# Nanobody substitutions against an HMA domain from an Alphaproteobacteria bacterium

A cysteine in a loop just ahead of a helix marks the site examined here, on an HMA domain-containing protein from an Alphaproteobacteria bacterium. The binder was a nanobody, numbered sequentially along its chain. All structures and binding outcomes were computed, and none was measured.

Target sequence: MSVGTAASALDKTLVTAATQENKTLSFAIENMTCALCPITVRKAMEQVSGVEEVKVDFEAKTATVIFDPKRATPEAIAAASTNAGYPAQVIGKN

Starting nanobody: QVQLVESGGGVVQAGGSLRLSCAASGSGTRIYGMAWYRQAPGNVRRLVAAINAASGRTNYEDSVRGRFTISRDNAENTVSLQMNSLKPEDTAIYYCNVAYYDLSTEDYEVSWGQGTQVTVSS

Structure prediction before any mutation:
Amino acid sequence: MSVGTAASALDKTLVTAATQENKTLSFAIENMTCALCPITVRKAMEQVSGVEEVKVDFEAKTATVIFDPKRATPEAIAAASTNAGYPAQVIGKN
Amino acid sequence: QVQLVESGGGVVQAGGSLRLSCAASGSGTRIYGMAWYRQAPGNVRRLVAAINAASGRTNYEDSVRGRFTISRDNAENTVSLQMNSLKPEDTAIYYCNVAYYDLSTEDYEVSWGQGTQVTVSS
């Protein structure tokens, strides 16, 4: 005796958990006085493992960073900019 | 990728002068700008002077303004830093930095020199 296939009654939407939950933080950047300075800041922050994207705003003197918090920390990201010559500190996210 | 060769560091008495030079080489790239940074013992690296390759516009750290002059020879992709009226506070490792557009990666990139020591004795 075979049992009929139980109908998948309710197709509940399977919630696919994101395999990576990135965070976004902004940093105030000092010493960013030249047109090529934003490039140096961006490349320095991008070298931190776990950083996915860096957007530098020269006029606002900020960098907005998207990163994997399991691989990168705000402190390491700020230190990368600071060590490249551009003191950085977290100013928050929104 | 751009490769950098720095020269011109050394030991000099306060009030003296030195000229640093940095030659950038590499194919398939466009130089966007060149700069000198320095790192004094126990301190983080800081920008000293920068020059934009297209416009020639320069920027200087306040403490060196009027004493240091950055210049570029476009034909040889060489940047120089003329350092006059040197003070013991100028003692540091000086690093050449270049920002360039890399045609193969289609992105801006940065290269650093290995650094050259400048020591100003009183």

On the target, the loop carrying Thr33 and Cys34 led into a helix presenting Leu36, Ile39, Thr40, Arg42, Lys43 and Glu46, with Tyr86 in another loop. The nanobody initially met the cysteine with CDR2, the helix mainly with CDR1 and CDR3, and Tyr86 with its framework. Each step was built on the best design so far, called the reference, and its substitutions were kept only if predicted binding improved.

## Step 1: N59T and D107E

N59T with D107E appeared highly detrimental to predicted binding. Binder Asn59 in CDR2 had hydrogen-bonded to the target's Thr33 backbone and rested against Cys34, while Asp107 in CDR3 had formed salt bridges with Arg42 and Lys43. The variant could not be placed reliably, leaving its contacts unknown.

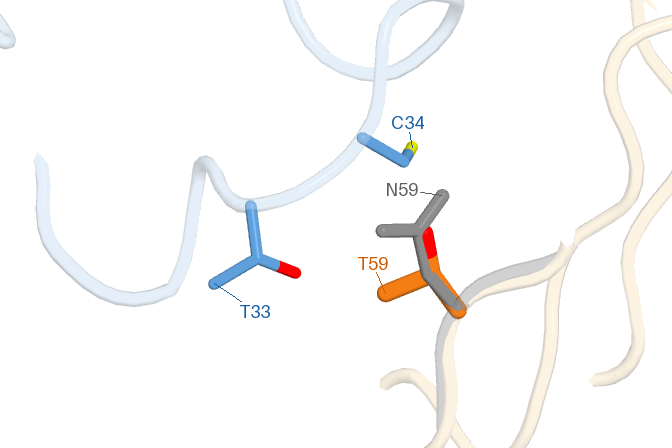
N59T overlaid on the earlier pose by target Thr33 and Cys34, with the old side chain gray, the new one orange and target residues blue. Only one of the repeated predictions is pictured each time, with dashes for its possible hydrogen bonds; some don't hold up in repeat predictions, and the text doesn't count them.

## Step 2: Y32H and V110S

According to the structural model, Y32H with V110S greatly decreased binding. Binder Tyr32 in CDR1 had covered target Leu36 and Ile39, and Val110 in CDR3 had lain against Ile39 and Lys43. No dependable pose emerged, perhaps because both replacements offered less nonpolar surface to the helix.

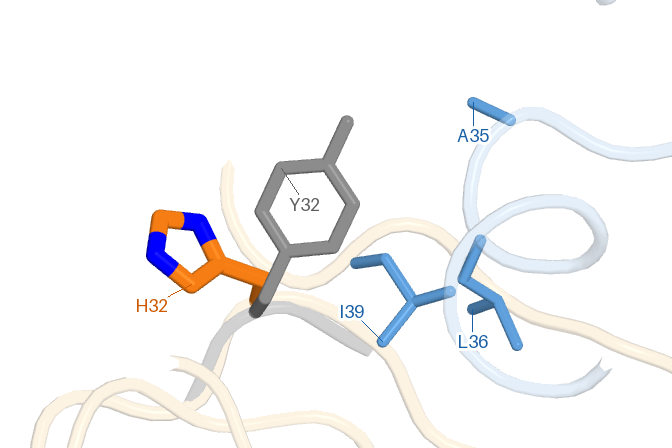
Y32H overlaid on the earlier pose, with target Ala35, Leu36 and Ile39.

## Step 3: D107E and Y108W

The D107E and Y108W variant was predicted to bind far less tightly than the reference. Its position on the target was uncertain. Both substitutions enlarged CDR3 side chains, one paired with target Arg42 and Lys43 and the other resting on Ile39, so crowding was a possible cause.

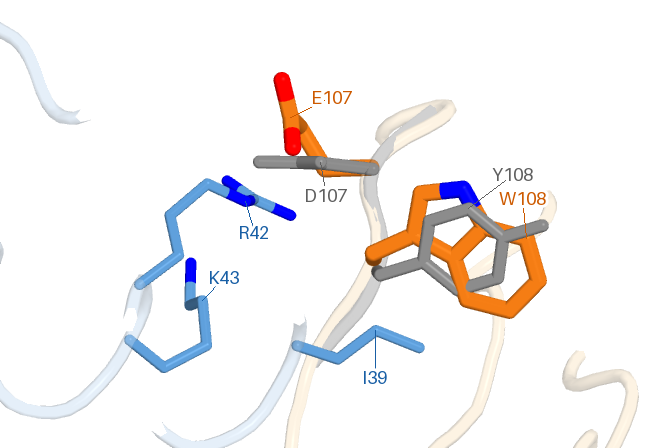
Y108W and D107E beside target Ile39, Arg42 and Lys43.

## Step 4: Y32L and E109D

When Y32L and E109D were made, predicted binding went up, and this variant became the reference. Binder Leu32 only grazed target Leu36 and Ile39, while the shorter Asp109 in CDR3 preserved the salt bridge with Lys43. The backbone of binder Tyr108 gained a hydrogen bond to Arg42, and Asp107 lost both its bridge to Lys43 and its unfavorable proximity to target Glu46. Smaller side chains may have let CDR3 settle differently.

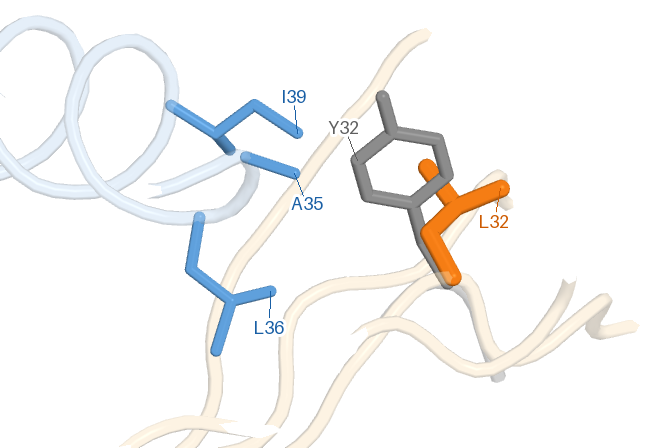
Y32L beside target Ala35, Leu36 and Ile39.

## Step 5: D107E and D109K

For D107E with D109K, the model indicated severely impaired binding. No trustworthy pose was found. Binder Asp107 had paired with target Arg42, and Asp109 with Lys43. Lysine at 109 would be expected to repel that partner, although the accompanying D107E had featured in earlier losses too.

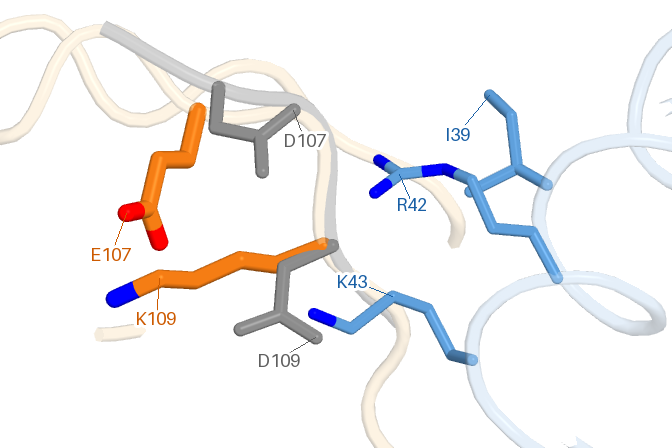
D109K and D107E overlaid on the earlier pose, with target Ile39, Arg42 and Lys43.

## Step 6: G33Y and D107V

G33Y with D107V appeared very harmful to predicted binding. Binder Gly33 in CDR1 had only skimmed target Leu36, whereas tyrosine packed against Leu36 and Cys37 and hydrogen-bonded to Thr40. Uncharged Val107, however, lost the Arg42 salt bridge and had no stable contact. The added contacts evidently did not secure a gain.

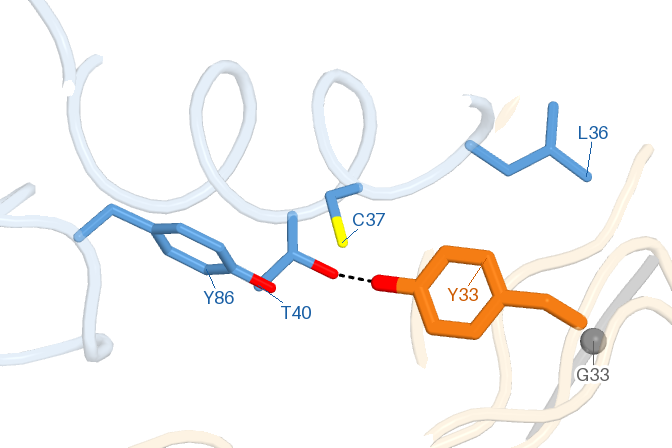
G33Y among target Leu36, Cys37, Thr40 and Tyr86.

## Step 7: M34Y and N59L

In the structural model, M34Y with N59L sharply decreased binding. Neither methionine nor tyrosine at binder position 34 in CDR1 consistently reached the target. Leu59 lay against target Thr33 and Cys34 but lacked the amide that had bonded to the Thr33 backbone. That loss was a plausible cause, as was disturbance within the nanobody by the tyrosine.

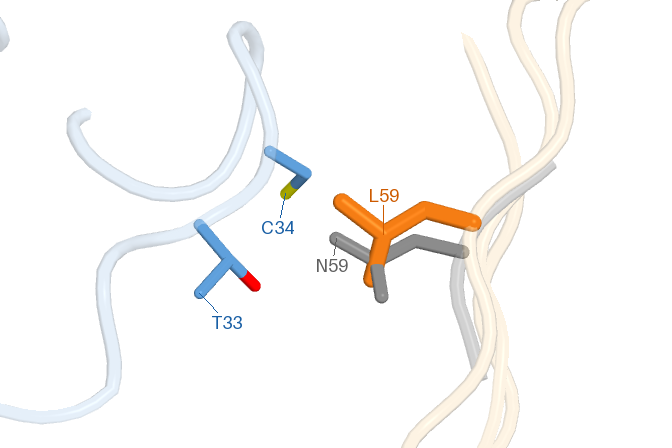
N59L beside target Thr33 and Cys34.

## Step 8: N97P and Y108R

The N97P and Y108R variant was expected to bind much less tightly than the reference. Its pose was unresolved. Binder Asn97, at the base of CDR3, had brushed target Thr40, and Tyr108 had contacted Ile39 and Arg42. Proline may have distorted the backbone, and arginine would have brought a positive charge toward Arg42.

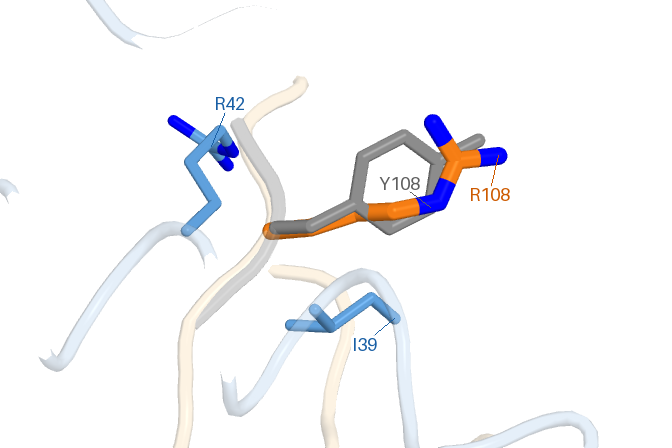
Y108R overlaid on the earlier pose, with target Ile39 and Arg42.

## Step 9: L103Y and Y108L

With L103Y and Y108L in place, predicted binding rose, and both were carried forward. Binder Leu108 retained the packing against target Ile39 and the backbone hydrogen bond to Arg42, so neither required an aromatic ring. Position 103 in CDR3 had no lasting target contact before or after. The contacts did not explain the gain.

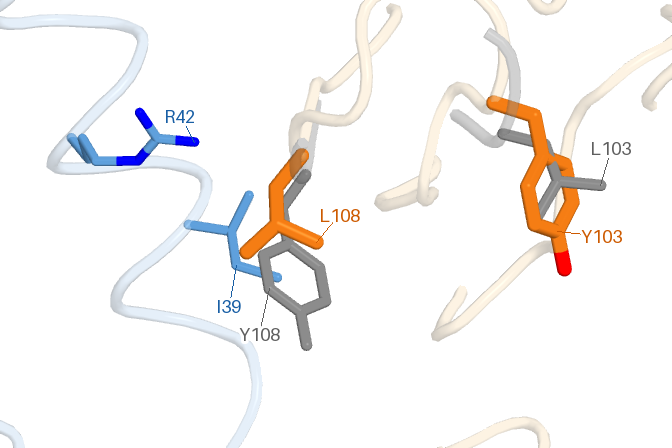
Y108L and L103Y, with target Ile39 and Arg42.

## Step 10: A99V and D109L

The prediction for A99V with D109L was greatly impaired binding. Binder Val99 in CDR3 met target Ile39 as alanine had, and Leu109 grazed Lys43, which Asp109 had by then touched only lightly. Asp107 and the Leu108 backbone both switched from Arg42 to Lys43, and binder Leu32 lost its packing against Leu36. The extra bulk may have shifted the loop along the helix.

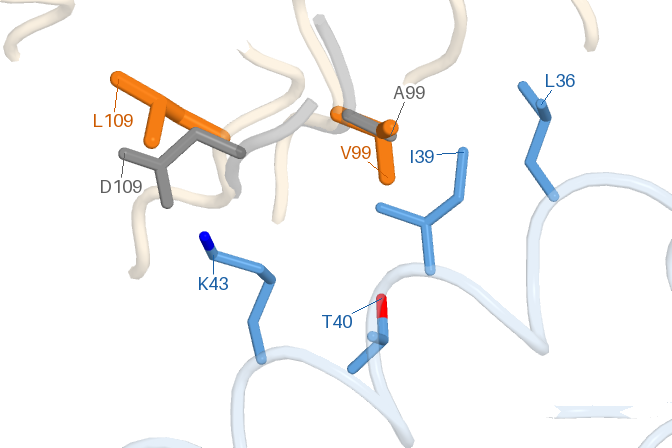
A99V and D109L, with target Leu36, Ile39, Thr40 and Lys43.

## Step 11: L32E and G33D

L32E with G33D appeared strongly detrimental to computed binding. Binder Glu32 kept only slight contact with target Leu36, against which Asp33 now packed, and Asn59 gained packing against target Thr33. Placing these CDR1 carboxylates beside a leucine probably cost hydration without supplying a charged partner.

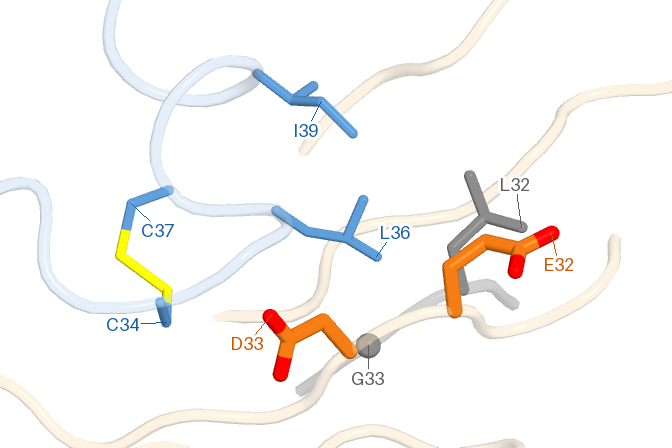
G33D and L32E, with target Cys34, Leu36, Cys37 and Ile39.

## Step 12: N52E and L108E

According to the model, N52E with L108E increased binding, making this variant the reference. Binder Glu108 still packed against target Ile39 and formed a salt bridge with Arg42 in place of the backbone hydrogen bond. Glutamate plausibly suited this boundary by combining a nonpolar stem with a charged tip. In CDR2, Glu52 packed against target Leu36, which Asn52 had only brushed. Binder Leu47 also reached Cys34, and Asp107 regained Lys43, so the gain could not be assigned to one change.

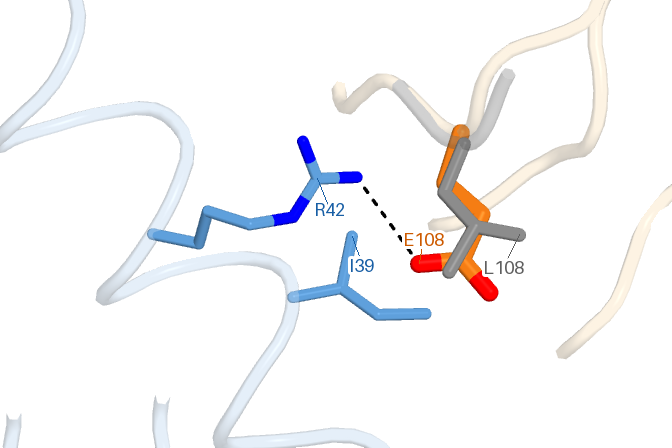
L108E beside target Ile39 and Arg42.

## Step 13: D109R and V110S

The D109R and V110S variant was predicted to bind far more weakly than the reference. It yielded no credible pose. Binder Asp109 had lain near target Lys43, and Val110 against Ile39 and Thr40. Charge repulsion and lost nonpolar packing could each have contributed.

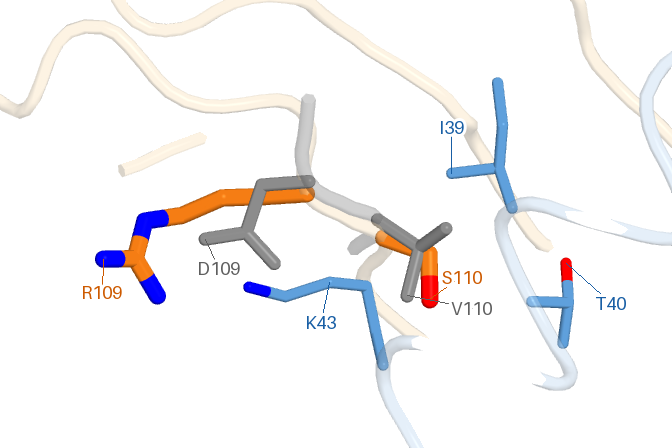
V110S and D109R, with target Ile39, Thr40 and Lys43.

## Step 14: G33A and D109L

When G33A and D109L were introduced, predicted binding fell steeply. Binder Ala33 packed against target Leu36, but Leu32 and Glu52 ceased to do so, while framework Val44 reached target Thr82. Leu109, like aspartate, only skimmed Ile39 and Lys43. Even a methyl group at 33 may have displaced the binder, though losing the charge at 109 could also have mattered.

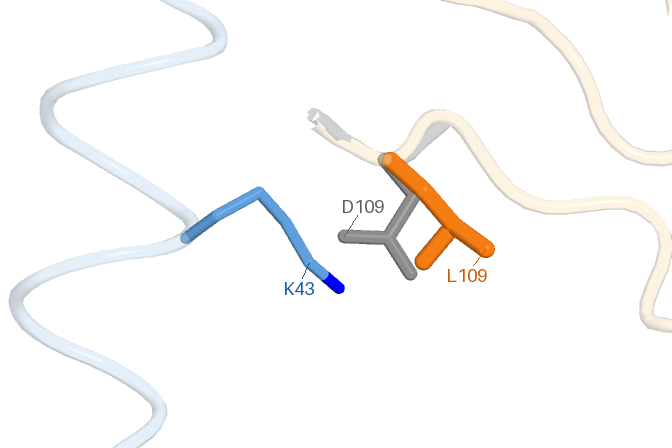
D109L beside target Lys43.

## Step 15: D107Y and V110S

For D107Y with V110S, modelled binding was heavily impaired. Binder Tyr107 packed against target Arg42 and exchanged the aspartate's salt bridges for hydrogen bonds to Arg42 and Glu46. Glu108 lost its Arg42 bridge, and Ser110 only brushed the helix. New contacts, including a bridge from Asp109 to Lys43, apparently did not compensate.

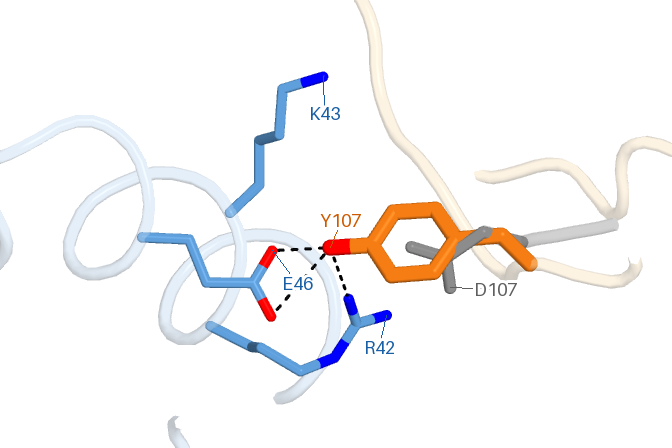
D107Y among target Arg42, Lys43 and Glu46.

## Step 16: D107N and D109Y

D107N with D109Y appeared very damaging to predicted binding. Binder Asn107, similar to aspartate in size but neutral, made only glancing contact with target Arg42 and Lys43, which suggested that charge mattered. Tyr109 remained marginal. The binder's framework gained contacts with target Thr82 and Gly85, while Leu47 left Cys34.

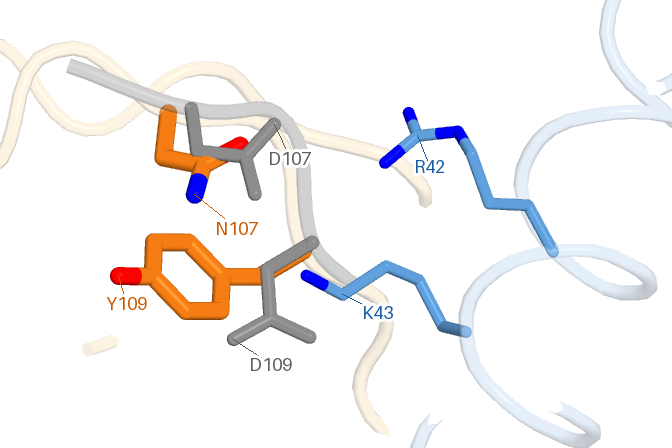
D107N and D109Y beside target Arg42 and Lys43.

## Step 17: G33L and N59G

In the model, G33L with N59G greatly decreased binding. Binder Leu33 packed against target Leu36 while Leu32 and Glu52 lost that contact, echoing step 14. Gly59 surrendered the asparagine's hydrogen bonds and packing at the target's Thr33 and Cys34, and binder Leu47 also left the cysteine. The hold on this loop had probably loosened.

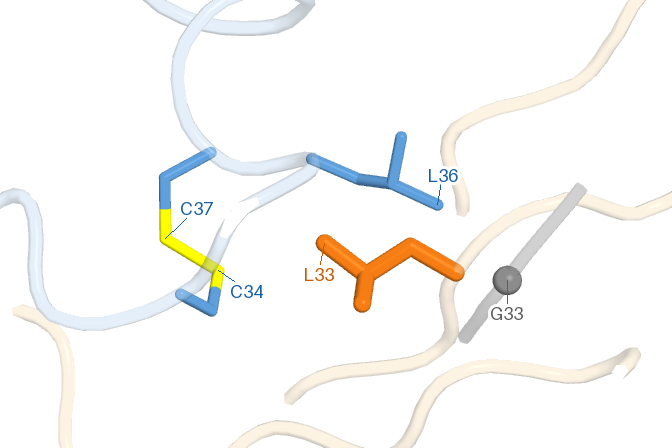
G33L beside target Cys34, Leu36 and Cys37.

## Step 18: D107E and E108Y

The D107E and E108Y variant was computed to bind much less tightly than the reference. Binder Glu107 merely grazed target Lys43 despite keeping its charge. Tyr108 packed against Ile39 but held Arg42 through a backbone hydrogen bond, with no salt bridge. Binder Leu47, Glu52 and Ala99 also lost packing. Tyrosine had been tolerated here earlier, which cast suspicion on the longer acid at 107.

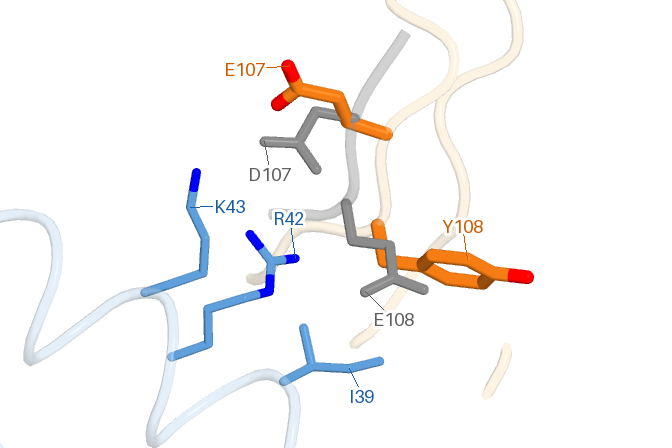
E108Y and D107E, with target Ile39, Arg42 and Lys43.

## The resulting design

The best design came from step 12 and differed from the start by Y32L, N52E, L103Y, Y108E and E109D. It was predicted to bind far better than the starting nanobody, with a confidently modelled interface.

Final nanobody: QVQLVESGGGVVQAGGSLRLSCAASGSGTRILGMAWYRQAPGNVRRLVAAIEAASGRTNYEDSVRGRFTISRDNAENTVSLQMNSLKPEDTAIYYCNVAYYDYSTEDEDVSWGQGTQVTVSS

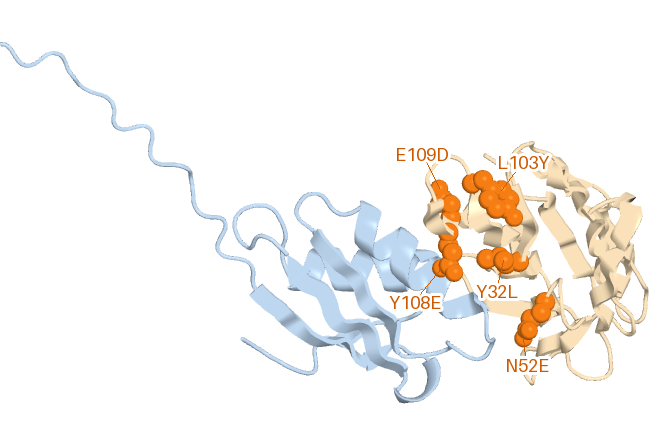
The whole final complex, with the target pale blue, the binder pale orange and side chains differing from the start as orange spheres.

## What the predictions favored

Because substitutions came in pairs, individual preferences remained inferences. Opposite target Arg42 and Lys43, the predictions favored an acidic CDR3: aspartate at 107, glutamate at 108 and an acid, finally aspartate, at 109. Every variant replacing Asp107 fared much worse, even with glutamate, as did those with basic residues at 108 or 109.

The rest of the target helix was matched by modest nonpolar surfaces: binder Leu32 and the stem of Glu52 against Leu36, and Ala99, Val110 and the stem of Glu108 against Ile39. At the target's Thr33 and Cys34, the predictions favored the hydrogen-bonding amide of Asn59, with Leu47 and Ala50 beside the cysteine. Framework Tyr37 and Trp112, never varied, met target Tyr86 and Thr40 respectively.

The changes to avoid, on these predictions, were any side chain at binder position 33, serine at 110, loss of the asparagine at 59, and loss or reversal of negative charge facing the target's Arg42 and Lys43.